Substitutions in a minibinder against arsenate reductase

The binder covered a surface of arsenate reductase from Flavobacteriales where strands meet a helix, forming a hydrophobic patch bordered by lysines and aspartates. All structures and binding outcomes here were computed, and none was tested by experiment.

Target sequence: MKKPLLLHNPRCRKSREAVEFLNSNKIDFKTLLYMKDGLDKFTIEKLIQKLKINPLELIRTQEKIWKENYRNRNLNQDDVLNILVEYPNLIKRPIFITKTEAIIAIPADEILKIY

Starting binder sequence: GSIYLKRVLRVIKNGEDEEEFERLLKFVKSEEERERVKEKIESRMAYLELLLMLMEDDGDEEFKERIRRKLRRVSRWERLFQKLEERLKKIKQ

The predicted pose of the binder on its target:
Amino acid sequence: MKKPLLLHNPRCRKSREAVEFLNSNKIDFKTLLYMKDGLDKFTIEKLIQKLKINPLELIRTQEKIWKENYRNRNLNQDDVLNILVEYPNLIKRPIFITKTEAIIAIPADEILKIY
Amino acid sequence: GSIYLKRVLRVIKNGEDEEEFERLLKFVKSEEERERVKEKIESRMAYLELLLMLMEDDGDEEFKERIRRKLRRVSRWERLFQKLEERLKKIKQ
């Protein structure tokens, strides 16, 4: 039996709130601290497919690096994947993943839509 | 960190060379370095589990089986590491 997995950045308040939410609701889960090693292009592509979103929807568009370098450019899907490989901090977090579904857990109670 | 710590962390990331893992682990001596190894093993296992969950409906069974073999291998490395830590606790007692 596979536990759900949370893509987690402990330095992010919204990500910590999801951990607190899962614990308060007695939901057993594992964390992956993806910031140190990043996620490779194949993994990000599969994640987007499981989330059922447009690749641009995975981007934290409020980040300075996005606003200064990419906001006004015509980017295709491959461009977005390469950017997210290069800059893991631009990946929206946290992300809650079960065997069958995934969701961006902002706010944390979004988790209940797929758990 | 020591050069041995860097090497063992790289071996864990690759998840392939069990003999090299076992050899290098002997040179990881401080409690701080052992904690780094533990964290890396746990992170690598979580990453491999992520891939398998993301690929649940994917038809590339040979690739998925290679990931499962790697996960089984790194899980064995976790158990070997735990046994080493238990022995070190007994020596200190």
């Amino acid at each position: 039996m596979k536990k759900p997995l949370l893509l987690h950045n402990p330095r992010c308040r919204k990500s910590r709130e999801a951990v607190e939410f899962l614990n308060s609701n007695k939901i057993d889960f594992k964390t992956l601290l993806y910031m140190k090693d990043g996620l490779d292009k194949f993994t990000i592509e599969k994640l987007i497919q499981k989330l059922k979103i447009n690749p641009l929807e995975l981007i934290r568009t409020q980040e300075k690096i996005w606003k200064e370098n990419y906001r006004n450019r015509n980017l295709n899907q491959d461009d977005v994947l390469n950017i997210l490989v290069e800059y893991p901090n631009l990946i929206k977090r946290p992300i809650f993943i079960t065997k069958t579904e995934a969701i961006i857990a902002i706010p944390a109670d979004e988790i209940l839509k797929i758990y | 960190g020591s050069i041995y710590l860097k090497r063992v962390l790289r071996v864990i990331k690759n998840g392939e060379d069990e003999e090299e893992f076992e050899r290098l682990l002997k040179f990881v001596k401080s409690e701080e370095e052992r904690e780094r190894v533990k964290e890396k093993i746990e992170s690598r296992m979580a990453y491999l589990e992520l891939l398998l969950m993301l690929m649940e409906d994917d038809g590339d069974e040979e690739f998925k089986e290679r990931i499962r073999r790697k996960l089984r291998r790194v899980s064995r490395w976790e158990r070997l590491f735990q046994k080493l830590e238990e022995r070190l606790k007994k020596i200190k007692q």

The 93-residue binder mainly used its third helix, resting against the target's strand residues Leu5, Leu7 and Leu32 and helix residues Phe42, Thr43, Lys46, Leu47 and Lys50. Each trial made substitutions in the binder and was compared with the template, the best design so far, initially the starting sequence.

1. Proline in place of Ala46, leucine in place of Tyr47 and tyrosine in place of Met53 scored below the template. Proline kept its contact with target Leu32, and the new tyrosine hydrogen-bonded to the target backbone at Lys2 and Lys3. Leucine, however, lacked Tyr47's hydrogen bonds to target Asp40 and Thr43, a loss that may have outweighed those gains.

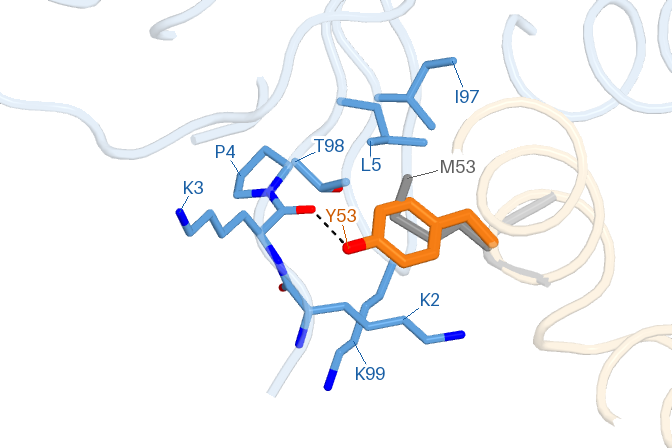
Tyrosine in place of Met53 near target Lys2, Lys3 and Leu5, with the old side chain gray, the new one orange and target residues blue. In every panel, a dashed line is a polar contact in that particular model; the text follows the consensus of the predictions, so the two can differ.

2. With glutamate in place of Met53 alone, predicted binding was far weaker. Methionine had lain against target Leu5, Ile97 and Thr98, whereas glutamate touched only Met1 and Lys99. A carboxylate was probably ill suited to that largely hydrophobic spot, despite the surrounding lysines.

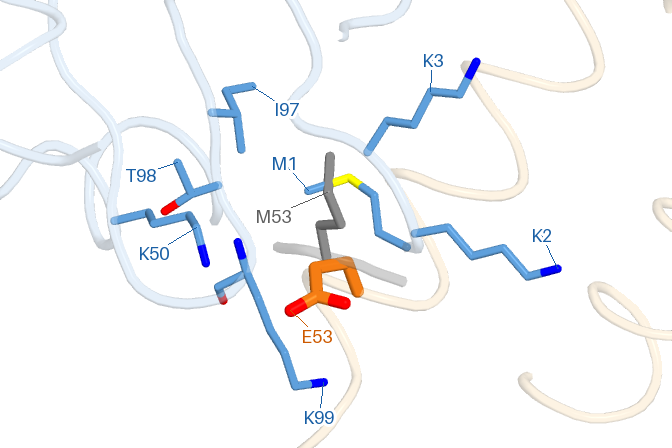
Glutamate in place of Met53, with target Met1, Ile97, Thr98 and Lys99.

3. Serine in place of Ala46, isoleucine in place of Leu52 and glutamate in place of Leu54 scored far below the template. Serine found the backbone of target Thr31, and position 52 hardly engaged the target either way. The likeliest cost was at 54, where leucine had nestled among target Lys46, Leu47 and Lys50, and glutamate left the latter two for Phe42.

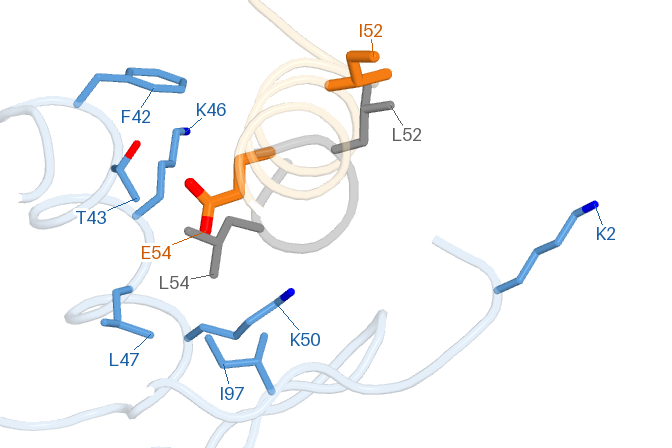
Glutamate in place of Leu54 and isoleucine in place of Leu52, with target Phe42, Lys46, Leu47 and Lys50.

4. Tyrosine in place of Leu51 left predicted binding about the same. It exchanged contact with target Thr43 for packing against Phe42 and a hydrogen bond to Asp40. The position apparently had room for a ring, but the new bond brought no net benefit.

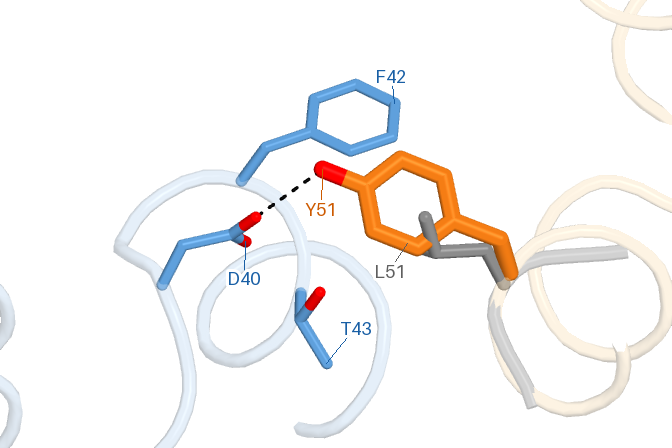
Tyrosine in place of Leu51, with target Asp40, Phe42 and Thr43.

5. A design with aspartate in place of Glu49, glutamate in place of Leu51 and tryptophan in place of Leu54 was predicted to bind more weakly. The shorter aspartate lost the salt bridge to target Lys30, and Glu51 hydrogen-bonded to target Thr43 but sat near the like-charged Asp40. Tryptophan touched more of the target than leucine had, yet binder Met53 slipped off target Leu5, perhaps displaced by its bulk.

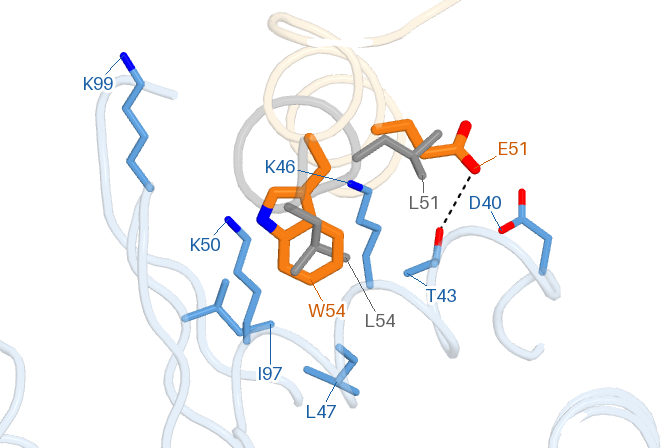
Tryptophan in place of Leu54 and glutamate in place of Leu51, with target Asp40, Thr43, Leu47 and Ile97.

6. Methionine in place of Leu51, phenylalanine in place of Glu56 and leucine in place of Phe63 scored roughly level with the template. Methionine moved from target Thr43 to Phe42, while positions 56 and 63 kept their respective target partners, Lys99 and Phe42. These peripheral sites seemed to accept other nonpolar side chains.

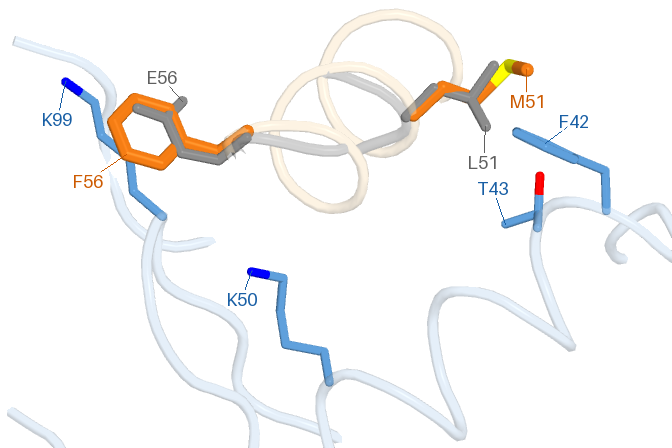
Methionine in place of Leu51 and phenylalanine in place of Glu56, with target Phe42, Thr43 and Lys99.

7. Histidine in place of Tyr47, alanine in place of Met53 and lysine in place of Glu56 weakened predicted binding. Histidine kept only target Leu32, losing tyrosine's hydrogen bonds, and alanine no longer reached Leu5 or Ile97. Lys56 lost touch with target Lys99, possibly through charge repulsion. Any of these could have contributed.

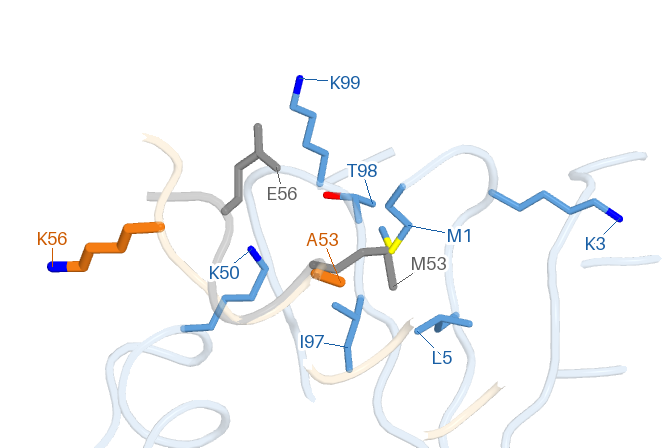
Alanine in place of Met53 and lysine in place of Glu56, with target Leu5, Ile97 and Lys99.

8. Serine in place of Tyr47, arginine in place of Glu49 and isoleucine in place of Leu50 scored below the template. Serine made no lasting contact, suggesting that a hydroxyl was of little use without the ring's reach. Arginine put a positive charge beside target Lys30, where there had been a salt bridge, and isoleucine gave up target Leu5.

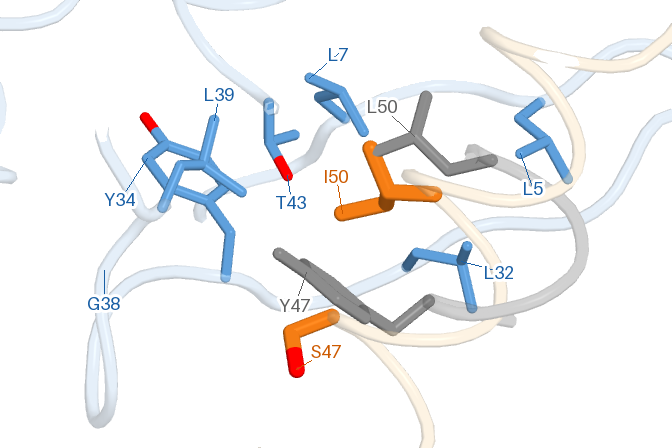
Isoleucine in place of Leu50 and serine in place of Tyr47, with target Leu5, Leu7, Leu32 and Thr43.

9. With glutamate in place of Tyr4, serine in place of Phe27 and phenylalanine in place of Met53, the binder was predicted to bind more weakly. The contacts did not explain this: Phe53 kept methionine's partners and added target Lys2, Lys3, Pro4 and Lys99. The other two sites lay off the interface, where losing aromatic residues might have unsettled the binder's fold.

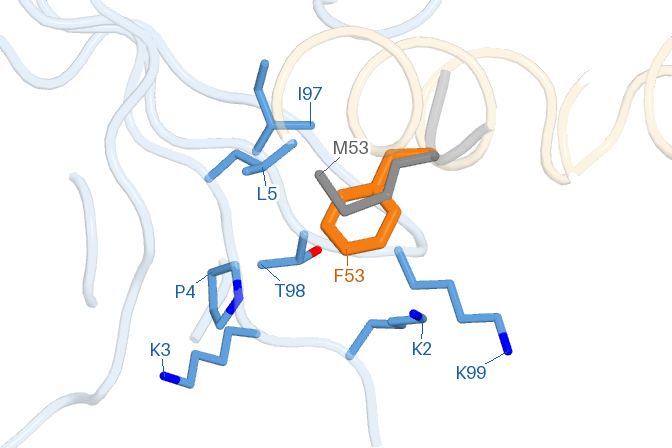
Phenylalanine in place of Met53, with target Lys2 to Leu5 and Ile97 to Lys99.

10. Alanine in place of Leu50, phenylalanine in place of Leu52 and serine in place of Phe63 fell below the template. Alanine lost target Leu5 and Leu7, Phe52 found no steady partner, and serine still touched target Phe42. The binder shifted, breaking Tyr47's bond to target Asp40, plausibly because a methyl group could not fill leucine's space.

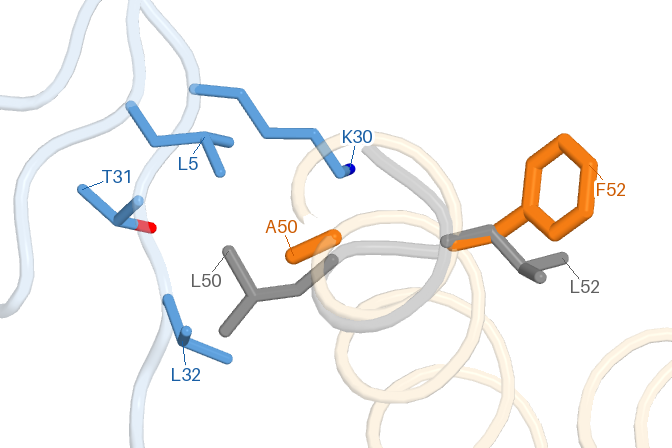
Alanine in place of Leu50 and phenylalanine in place of Leu52, with target Leu5, Lys30 and Leu32 and the old binder overlaid on the new pose.

11. Leucine in place of Glu39, arginine in place of Leu54 and glutamine in place of Phe63 made predicted binding much weaker. Leu39 only grazed the target, and glutamine lost target Phe42. Arginine abandoned leucine's niche and formed a salt bridge with target Asp40, while the binder moved and its Tyr47 lost its hydrogen bonds. The new charge pair apparently could not compensate.

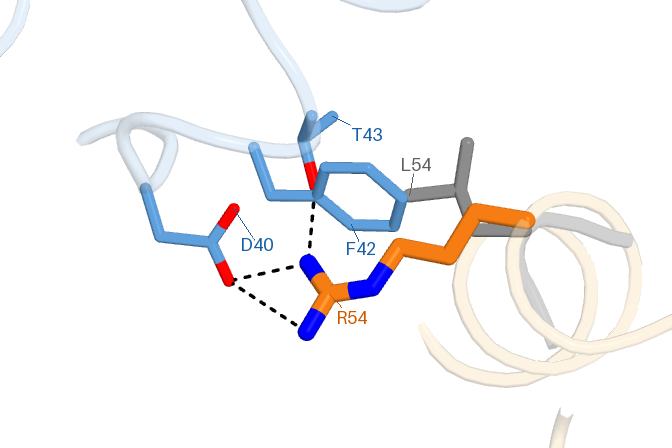
Arginine in place of Leu54, with target Asp40, Phe42 and Thr43 and the old binder superimposed on the new pose.

12. Threonine in place of Glu39 and tryptophan in place of both Leu50 and Met53 scored far below the template. The binder could not be placed reliably, so its contacts were unknown. Two bulky rings a helical turn apart may have crowded the interface.

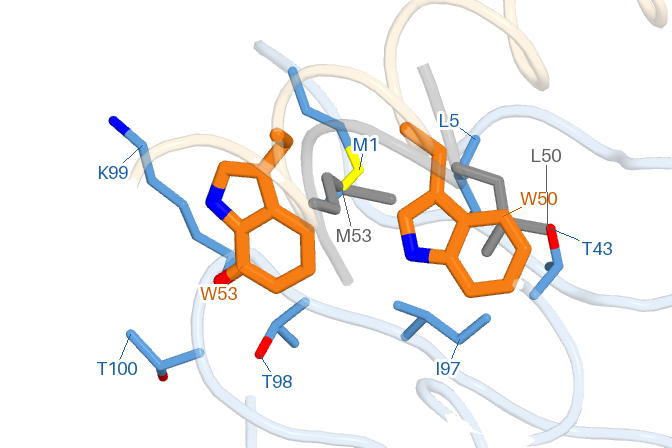
Tryptophan in place of Met53 and Leu50, with target Leu5, Thr43 and Ile97.

13. Proline in place of Ala46, methionine in place of Leu51 and leucine in place of Phe63 made little difference to predicted binding. Proline stayed on target Leu32, methionine met Phe42, and leucine merely brushed that ring. Proline often disrupts helices, but its tolerance here pointed further suspicion at the loss of Tyr47 in trial 1.

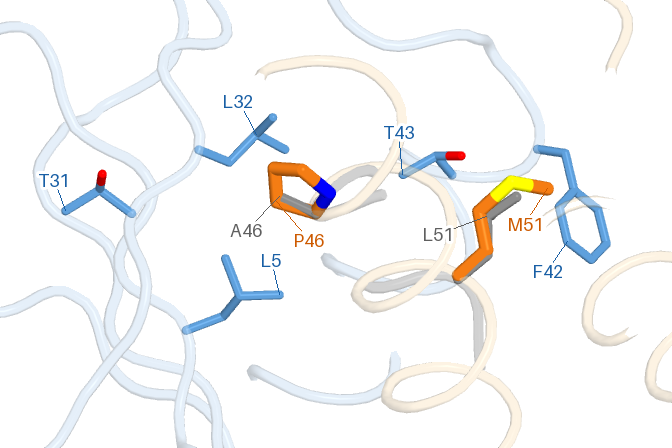
Proline in place of Ala46 and methionine in place of Leu51, with target Leu32, Phe42 and Thr43.

14. With asparagine in place of Ala46 alone, the binder was predicted to bind more tightly, and this design became the template. Alanine had simply touched target Leu32, whereas asparagine lay against Lys30 and hydrogen-bonded to the Thr31 backbone. Its amide probably suited the exposed polar groups of that strand. Serine had bonded there too in trial 3, where the substitution at 54 may have masked any benefit.

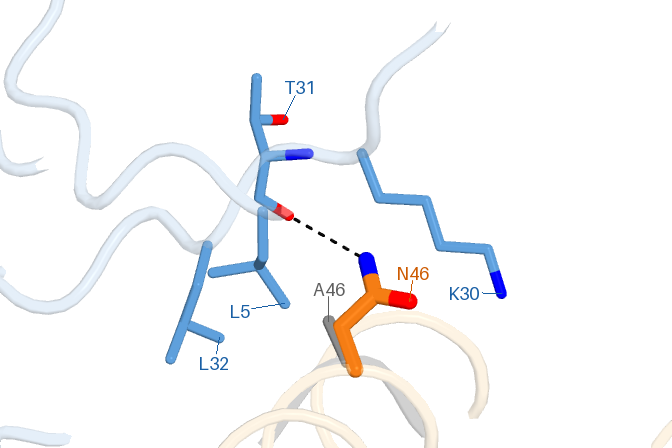
Asparagine in place of Ala46, with target Leu5, Lys30, Thr31 and Leu32.

15. Isoleucine in place of Leu52, threonine in place of Leu54 and arginine in place of Met55 scored far below the new template. Position 52 again contributed little, and the small, polar threonine scarcely reached the target helix. Arginine kept target Phe42 and hydrogen-bonded to Thr43, which binder Tyr47 let go. Lost packing at 54 was again a likely cause.

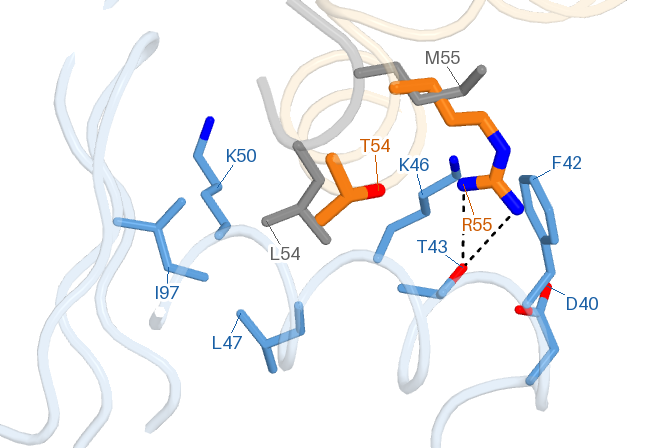
Threonine in place of Leu54 and arginine in place of Met55, with target Phe42, Thr43, Lys46 and Leu47.

16. Asparagine in place of Ser43, isoleucine in place of Glu49 and tyrosine in place of Met53 strengthened predicted binding, and all three were kept. Serine had only skimmed the target, but asparagine hydrogen-bonded to the backbone of its Leu33. Isoleucine traded the salt bridge with target Lys30 for packing on Leu5. Tyrosine covered target Leu5 and Ile97 to Lys99 and bonded to the Lys3 backbone, much as in trial 1, but now with binder Tyr47 retained. No substitution could be credited separately.

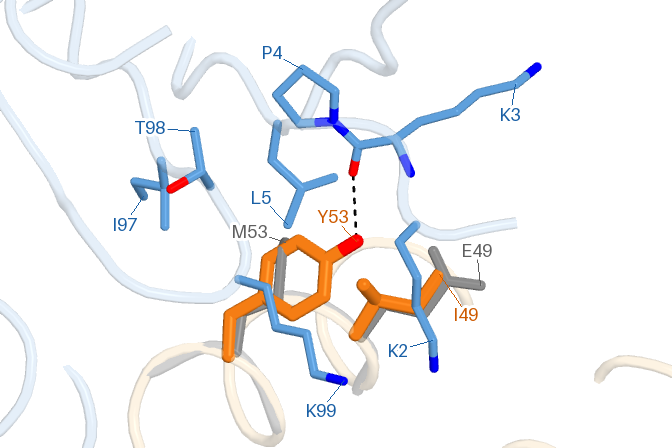
Tyrosine in place of Met53 and isoleucine in place of Glu49, with target Lys3, Leu5, Ile97 and Lys99.

The design from trial 16, carrying Asn43, Asn46, Ile49 and Tyr53, was the best overall. It scored above the starting binder, and its interface was predicted with confidence.

Final binder sequence: GSIYLKRVLRVIKNGEDEEEFERLLKFVKSEEERERVKEKIENRMNYLILLLYLMEDDGDEEFKERIRRKLRRVSRWERLFQKLEERLKKIKQ

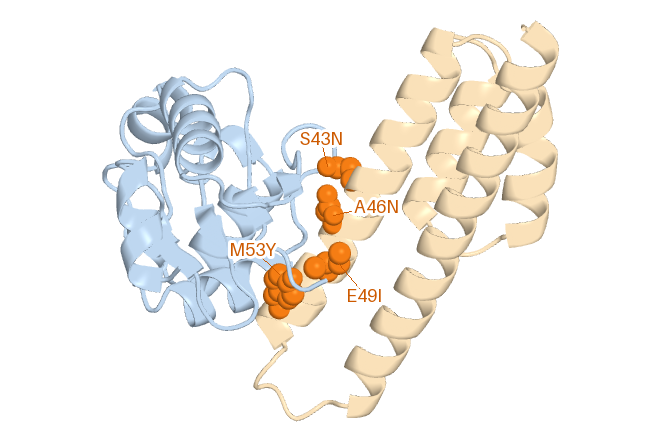
The final complex, with the target pale blue, the binder pale orange and side chains that differ from the start as orange spheres.

The predictions favored a hydrophobic helix face flanked by neutral hydrogen-bonding groups. At its center were binder Leu50, on target Leu5, Leu32 and Ile97, binder Leu54, against the target helix, and binder Tyr47, reaching target Asp40 and Thr43. Every design replacing one of these scored lower, though always with other substitutions present. Asparagine at binder position 46, bonding to the target backbone, was the only gain shown in isolation, while Asn43, Ile49 and Tyr53 were favored as a set. Binder positions 51, 56 and 63 tolerated other nonpolar residues.

The predictions argued against glutamate at binder position 53 and, less directly, against charged or small polar residues at 54, a shortened side chain at 47 or 50, tryptophans in the central patch, and like charges beside target Lys30 or Asp40.